A binder for this site has to cover a patch of nonpolar side chains, accommodate the acidic residues around it, and satisfy the backbone hydrogen bonds of an exposed strand edge. The site belongs to an IraD/Gp25-like domain-containing protein from the TACK group of archaea.

Target sequence: MSLKSDLKLKFDEAGADLQVKDGDLQLAHEEENLAQAIVHRLMTDIGELEELGHPDYGSRLYDLLGQPNTEETRGLARTYVLEALSREPRIKEIVSVTVTPNSLDMNRIDIEIIVVPVGKRRPLTVFYSMLLEVV

Starting minibinder, 93 residues: DSAAVRRLMSLARQLEDVFARLKEDRRRHPHEHNTPEAKALKREARSLDRQIFEVLVRDFAGSLGGVVDIRGIVRRNRHRFPPELFEALMRVL

Here is the predicted structure of the unmutated complex.
Amino acid sequence: MSLKSDLKLKFDEAGADLQVKDGDLQLAHEEENLAQAIVHRLMTDIGELEELGHPDYGSRLYDLLGQPNTEETRGLARTYVLEALSREPRIKEIVSVTVTPNSLDMNRIDIEIIVVPVGKRRPLTVFYSMLLEVV
Amino acid sequence: DSAAVRRLMSLARQLEDVFARLKEDRRRHPHEHNTPEAKALKREARSLDRQIFEVLVRDFAGSLGGVVDIRGIVRRNRHRFPPELFEALMRVL
């Protein structure tokens, strides 16, 4: 079963639950699905889903794996995250993307993503940590 | 639950092995960060990260609300993991 089919099925199930629940539950499912989709987008290579009709889905974030944990590399990470999120139609506004060195592991970066989903006023926060420098 | 724990242990061990191989490639090629082997290892690391994330969300997350924090999922479920698995997940995630 392909990654795209798994992601689509997950969103379809949230929509089905919506038909049974009130509007507050609908909003909770939509936010949770978007948050998970953001992480999946970062963990997918651009072009990986081309056969499913999504050639631009994904990110270049993992191209940075193995590079030194410098401000230049963290700046590239921020740029790649912004690039990936710019193609997500459910995001109304990207409030911030902040990339910092991990305080406990200098080989790791912490990425904080704050967005406002379409049709919402409340921001959605995603924390993503990854190993950057392997030395 | 025990199947998910076994799956996570296998994935975490594989990811640790990938990181060890990347470290060795870096040591052998100190001036080149994107050897063909390094590129293949990076793809493997991404795939393993995604698989670990999928298991954690499916079987351990509960309700995420408006915040997704992968390491947070691991910490909240500390009691459901053997200590070796918890430590491995915190090292690789």

Binding was never measured, and all structures and outcomes here are computed predictions. Each round changed the current lead, initially the starting design. Target residues are labelled as such, and all others belong to the binder.

## Round 1: K42->E

For the K42->E variant, predicted binding deteriorated sharply. K42, in helix 2, had hydrogen-bonded to the backbone of target D63 and L65. Glutamate cannot donate such bonds, which may be why the binder adopted a different pose, with E42 paired to target R108. The starting design stayed.

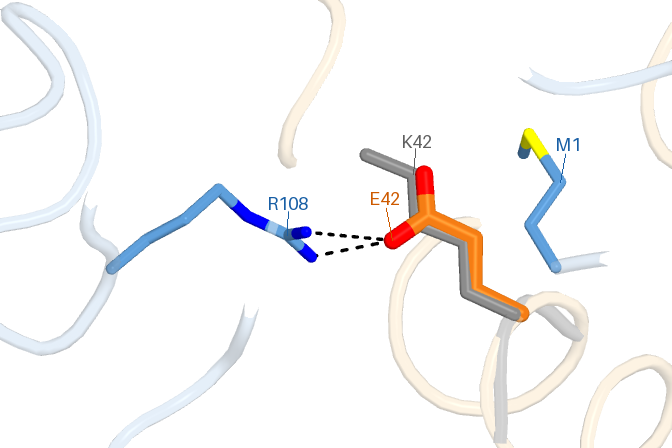
K42->E near target M1 and R108, with the old binder laid onto the new pose (old side chain gray, new orange, target residues blue). Only one of the repeated predictions is pictured each time, with dashes for its possible hydrogen bonds; only those that persist from model to model count as bonds in the text.

## Round 2: R26->Y/K42->F

The R26->Y/K42->F variant was predicted to bind less strongly and was dropped. R26, in helix 1, gave up a hydrogen bond to the backbone of target G66, and K42 lost its backbone bonds too. In a shifted pose, Y26 met target V135 and F42 met target L65, G66 and L131, but this packing apparently did not compensate.

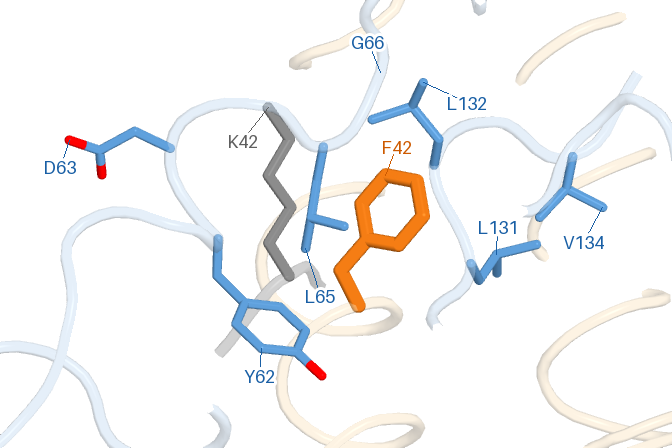
K42->F among target D63, L65, G66 and L131.

## Round 3: V68->L

V68->L seemed to help predicted binding and became the current lead. Both residues held the binder's strand against the backbone of target T125 and F127 and touched target A35. Some contacts went, including that with target V126, but nearby I70 gained target V39. The longer leucine may fill the space between the target's strand and helix better.

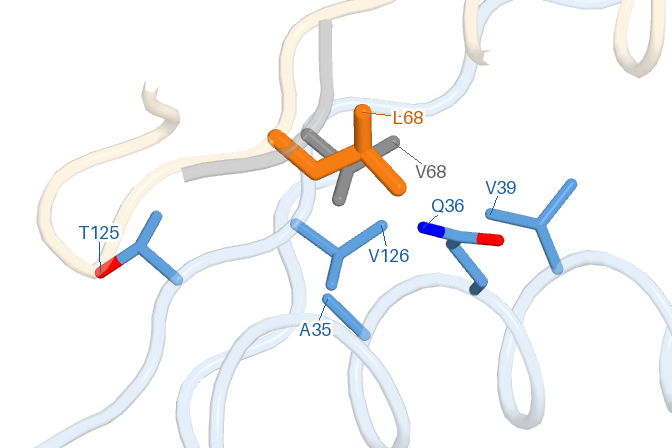
V68->L beside target A35, V39, T125 and V126.

## Round 4: R46->Y/R50->V

With R46->Y/R50->V, modelled binding was much looser, and neither change was kept. R46 had formed salt bridges to target D45 and E48, and R50 to target E48. Y46 only rested against target D45 and Y62, and V50 against target M43, though R43 took up target E48. Lost charge, tyrosine's bulk or both could be responsible.

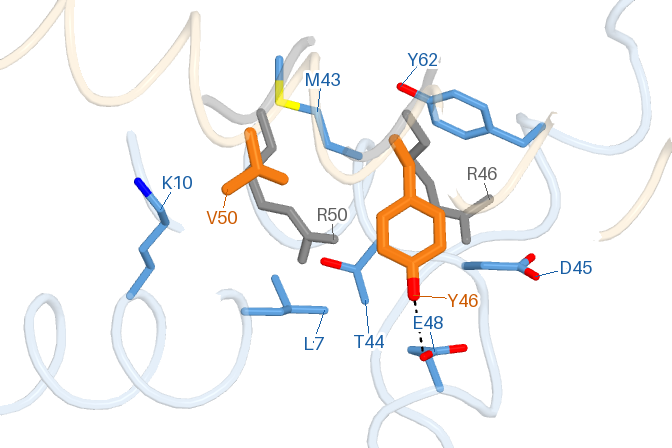
R46->Y/R50->V facing target M43, D45, E48 and Y62.

## Round 5: L68->H/L93->E

The prediction placed L68->H/L93->E far below the current lead, which stood. The variant could not be positioned reliably, so its contacts are unknown. Histidine brought polarity where leucine had touched target A35, and glutamate added charge where the L93 backbone had bonded to target R108. Either may have mattered.

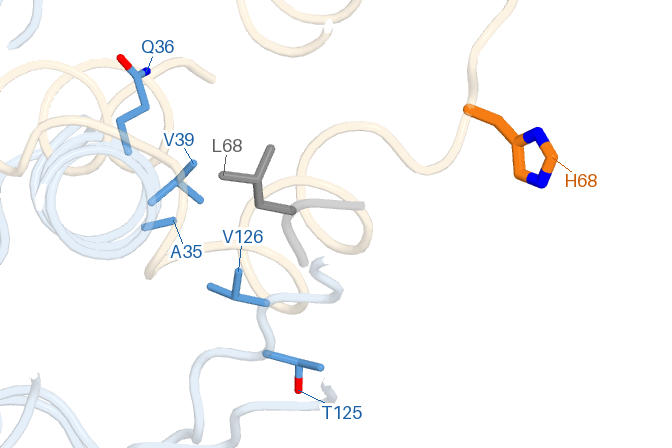
L68->H laid onto the earlier design's pose, near target A35, V39 and V126.

## Round 6: R26->L/R50->N

For R26->L/R50->N, predicted binding persisted about unchanged, and the pair was not adopted. L26 settled against target G66, which arginine had only grazed. N50 lost the salt bridge to target E48 and hardly reached the surface. That bridge may be dispensable, unless the other change offset its loss.

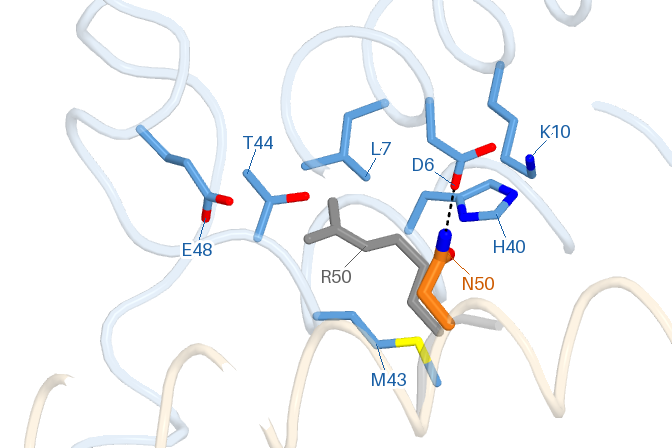
R50->N near target H40, M43 and E48.

## Round 7: R58->E

The R58->E variant was computed to bind about as strongly as the current lead, which stayed. Neither side chain made a lasting target contact from this helix 2 position, which plausibly explains why even a charge reversal was tolerated.

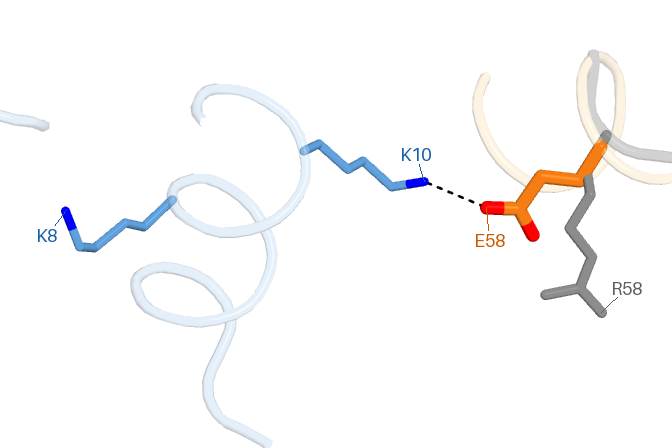
R58->E with target K8 and K10.

## Round 8: A45->F/L68->V

A45->F/L68->V seemed to hurt predicted binding badly and was discarded. F45 lay against target Y62 and L65, where alanine had made little contact. V68, however, lost the backbone bond to target T125, and I70 left target V39. Undoing round 3 likely cost something, and the large ring may have added to that.

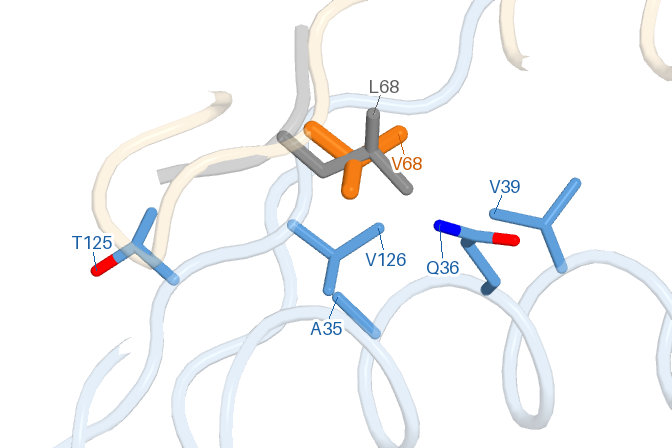
L68->V beside target A35, V39 and T125.

## Round 9: F53->W/G62->Y

Introducing F53->W/G62->Y gave much looser modelled binding, so the current lead held. F53, in helix 2, had spanned target Q36, V39, H40 and M43, whereas tryptophan kept only target V39 and M43. The new loop tyrosine found no steady partner. An oversized ring at 53 or the loss of a flexible glycine could each explain the drop.

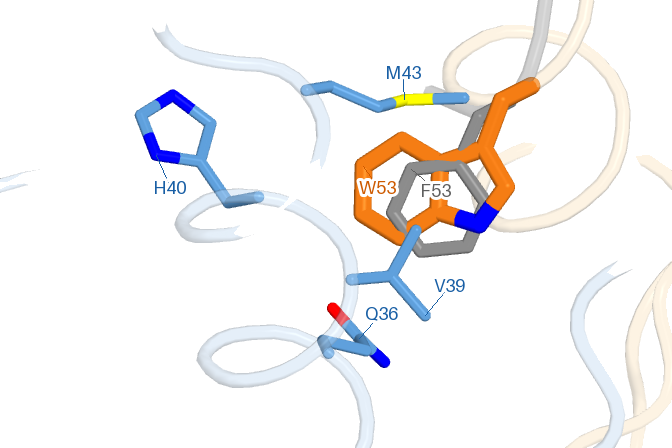
F53->W against target Q36, V39, H40 and M43.

## Round 10: D69->M

The computed ranking put D69->M far below the current lead, and it was rejected. D69, on the binder's strand, had leaned on target F127, but the variant had no dependable placement. That contact alone does not explain so large an effect.

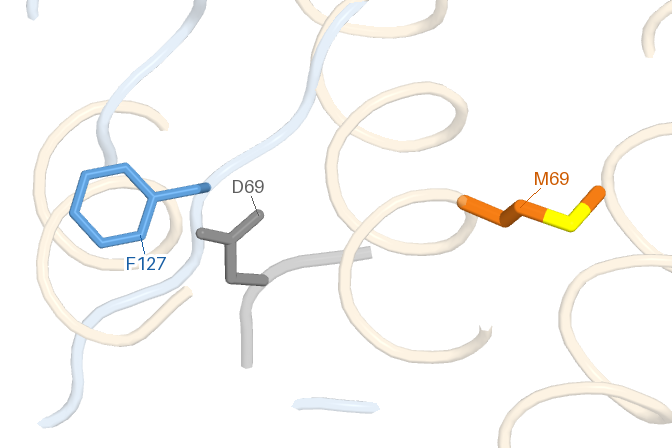
D69->M laid onto the earlier design's pose, beside target F127.

## Round 11: V57->M/V67->T

For V57->M/V67->T, predicted binding improved, and this variant became the current lead. M57 still touched target Q36 and T67 still touched target F127, while R26 regained its bond to the backbone of target G66. Methionine offers flexible reach and threonine suits an exposed strand, but the contacts do not reveal which change helped.

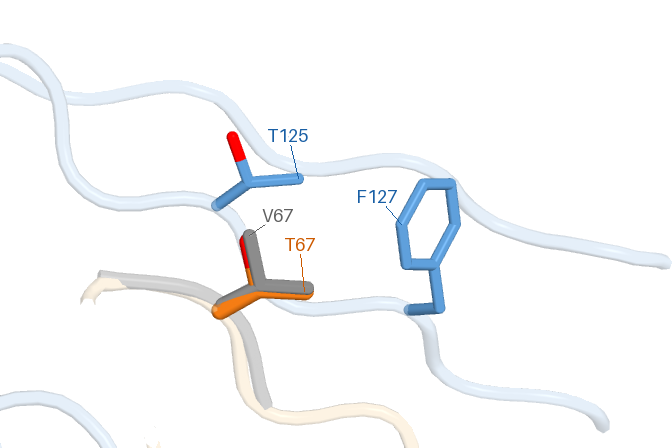
V67->T next to target T125 and F127.

## Round 12: K23->I/R50->L

The K23->I/R50->L variant was predicted to bind less strongly and was set aside. I23, in helix 1, kept lysine's contacts with target V134 and V135. L50 stayed on target H40 and M43 but lost the bond to the target M43 backbone and the bridge to target E48. Both changes swapped charge for a nonpolar group, and their effects cannot be separated.

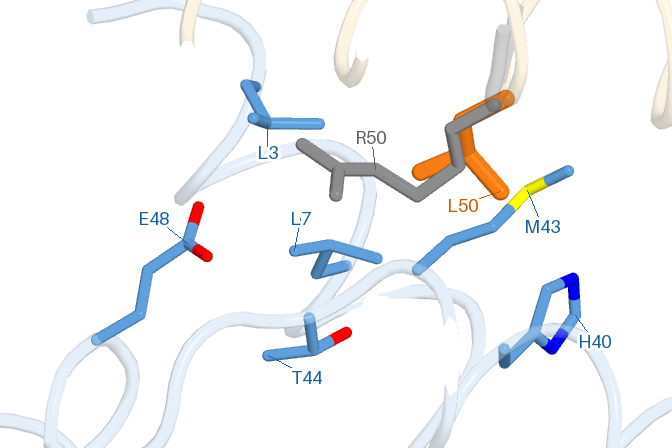
R50->L near target L7, H40, M43 and E48.

## Round 13: K42->I/F53->H

K42->I/F53->H appeared to hurt modelled binding and was not kept. I42 touched target L65 without lysine's hydrogen bonds to the target backbone. The smaller, more polar H53 retained only target M43 from the patch phenylalanine had covered. Either loss could have contributed.

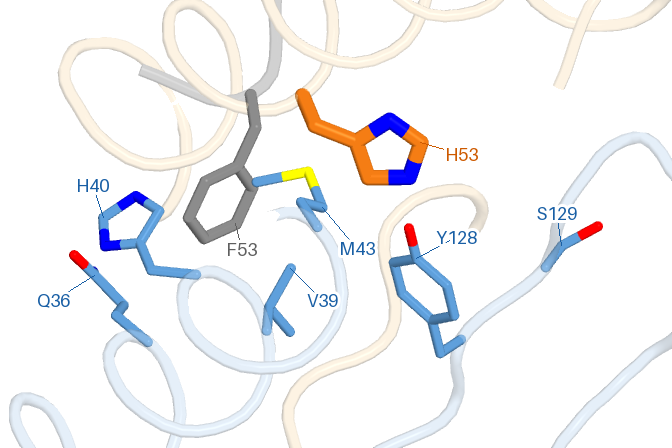
F53->H facing target Q36, V39, H40 and M43.

## Round 14: L64->M

With L64->M, predicted binding held steady, and leucine was retained. This loop residue stayed against target E32, losing a hydrogen bond from its own backbone while reaching target A35. The exchange may have been roughly even.

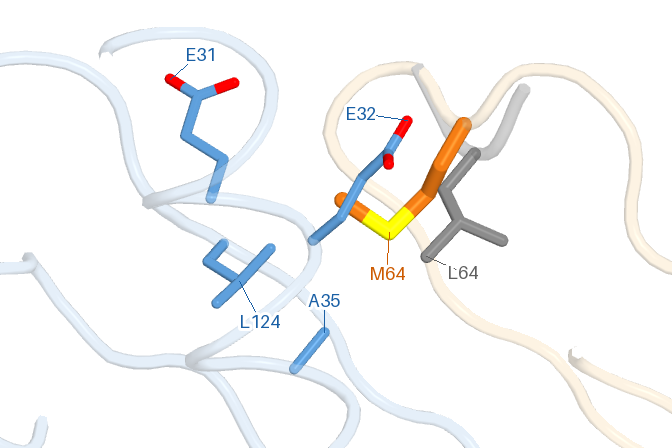
L64->M near target E32 and A35.

## Round 15: K23->Q

The prediction placed K23->Q about level with the current lead, which remained. Lysine had lain along target V134 and V135, while glutamine touched only target V134 and hydrogen-bonded to its backbone. The added bond brought no evident gain.

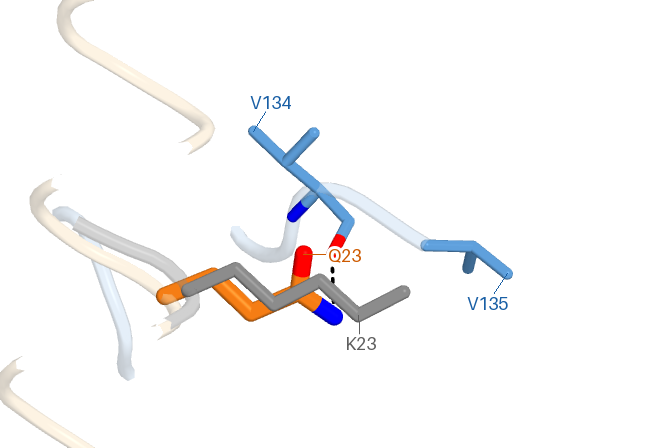
K23->Q beside target V134 and V135.

## Round 16: K23->R

For K23->R, computed binding stayed much the same, and lysine was kept. Arginine preserved the positive charge, the long side chain and the contacts with target V134 and V135, consistent with a conservative swap.

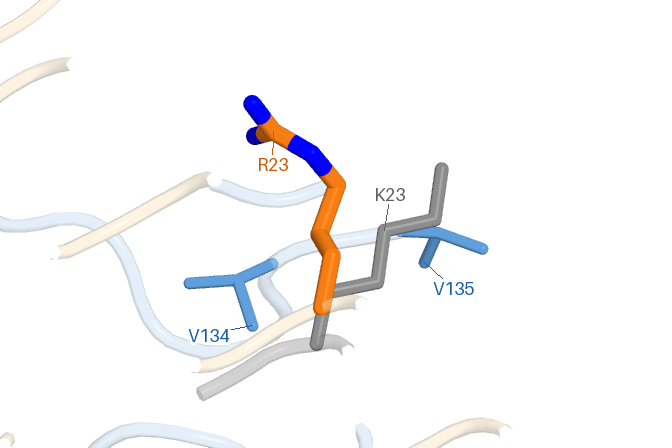
K23->R beside target V134 and V135.

## Round 17: L68->Y

The L68->Y variant was predicted to bind far less strongly and was dropped. Tyrosine added target E32 and V126 to leucine's contacts with target A35, Q36 and V39, but the backbone bond to target T125 disappeared. The ring may have been too bulky for the strands to pair fully.

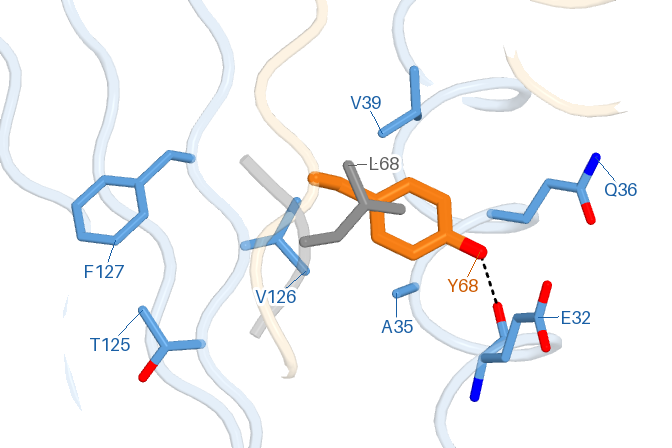
L68->Y among target E32, A35, V39, T125 and F127.

## Round 18: R50->A

R50->A seemed neutral for predicted binding and was not carried forward. Alanine still touched target M43 but gave up arginine's other contacts, including the bridge to target E48. Those interactions apparently added little on balance, as is common for ion pairs exposed to water.

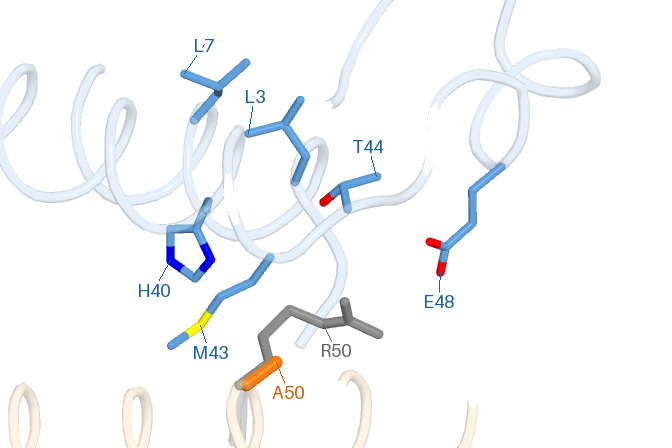
R50->A near target H40, M43 and E48.

## Round 19: R46->S

Introducing R46->S gave tighter predicted binding and a new current lead. Arginine's bridges to target D45 and E48 went, while serine hydrogen-bonded to the backbone of target M43 and D45 and stayed against target Y62. R43 also reached target D45. A small hydroxyl side chain may let helix 2 sit more snugly on this target loop.

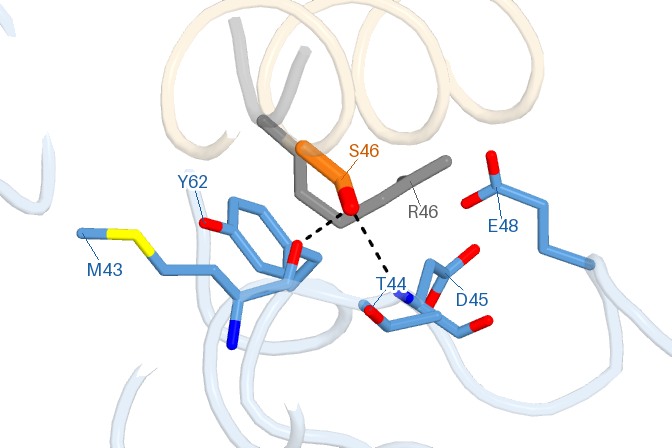
R46->S facing target M43, D45, E48 and Y62.

## What the predictions favor

The best design combined R46->S/V57->M/V67->T/V68->L and was predicted to bind far better than the start.

Final sequence: DSAAVRRLMSLARQLEDVFARLKEDRRRHPHEHNTPEAKALKREASSLDRQIFEVLMRDFAGSLGGTLDIRGIVRRNRHRFPPELFEALMRVL

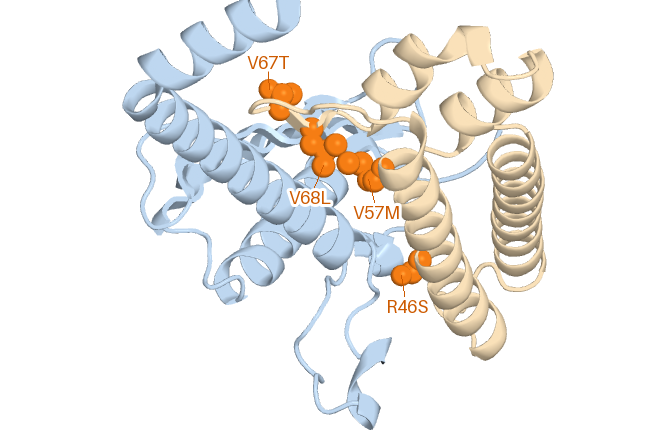
The whole final complex, with the target pale blue, the binder pale orange and the side chains that differ from the start as orange spheres.

The predictions favored a binder strand paired with target T125 and F127, with leucine at 68 facing target A35 and V39, and aspartate kept at 69. On helix 2 they favored serine at 46 for bonding to the target backbone and lysine at 42 as a hydrogen-bond donor. Phenylalanine at 53 covered target V39 and M43, though its alternatives were tried only alongside other changes. Likewise, M57 and T67 were supported only as a pair.

Positions 23, 50, 58 and 64 tolerated the single changes tried, although nonpolar residues at 23 and 50 together fared worse. The predictions argued against glutamate at 42, methionine at 69, and either shrinking 68 to valine or enlarging it to tyrosine. Overall, well-fitting side chains and intact backbone hydrogen bonds appeared to matter more than salt bridges from 46 or 50 to the target's acidic residues.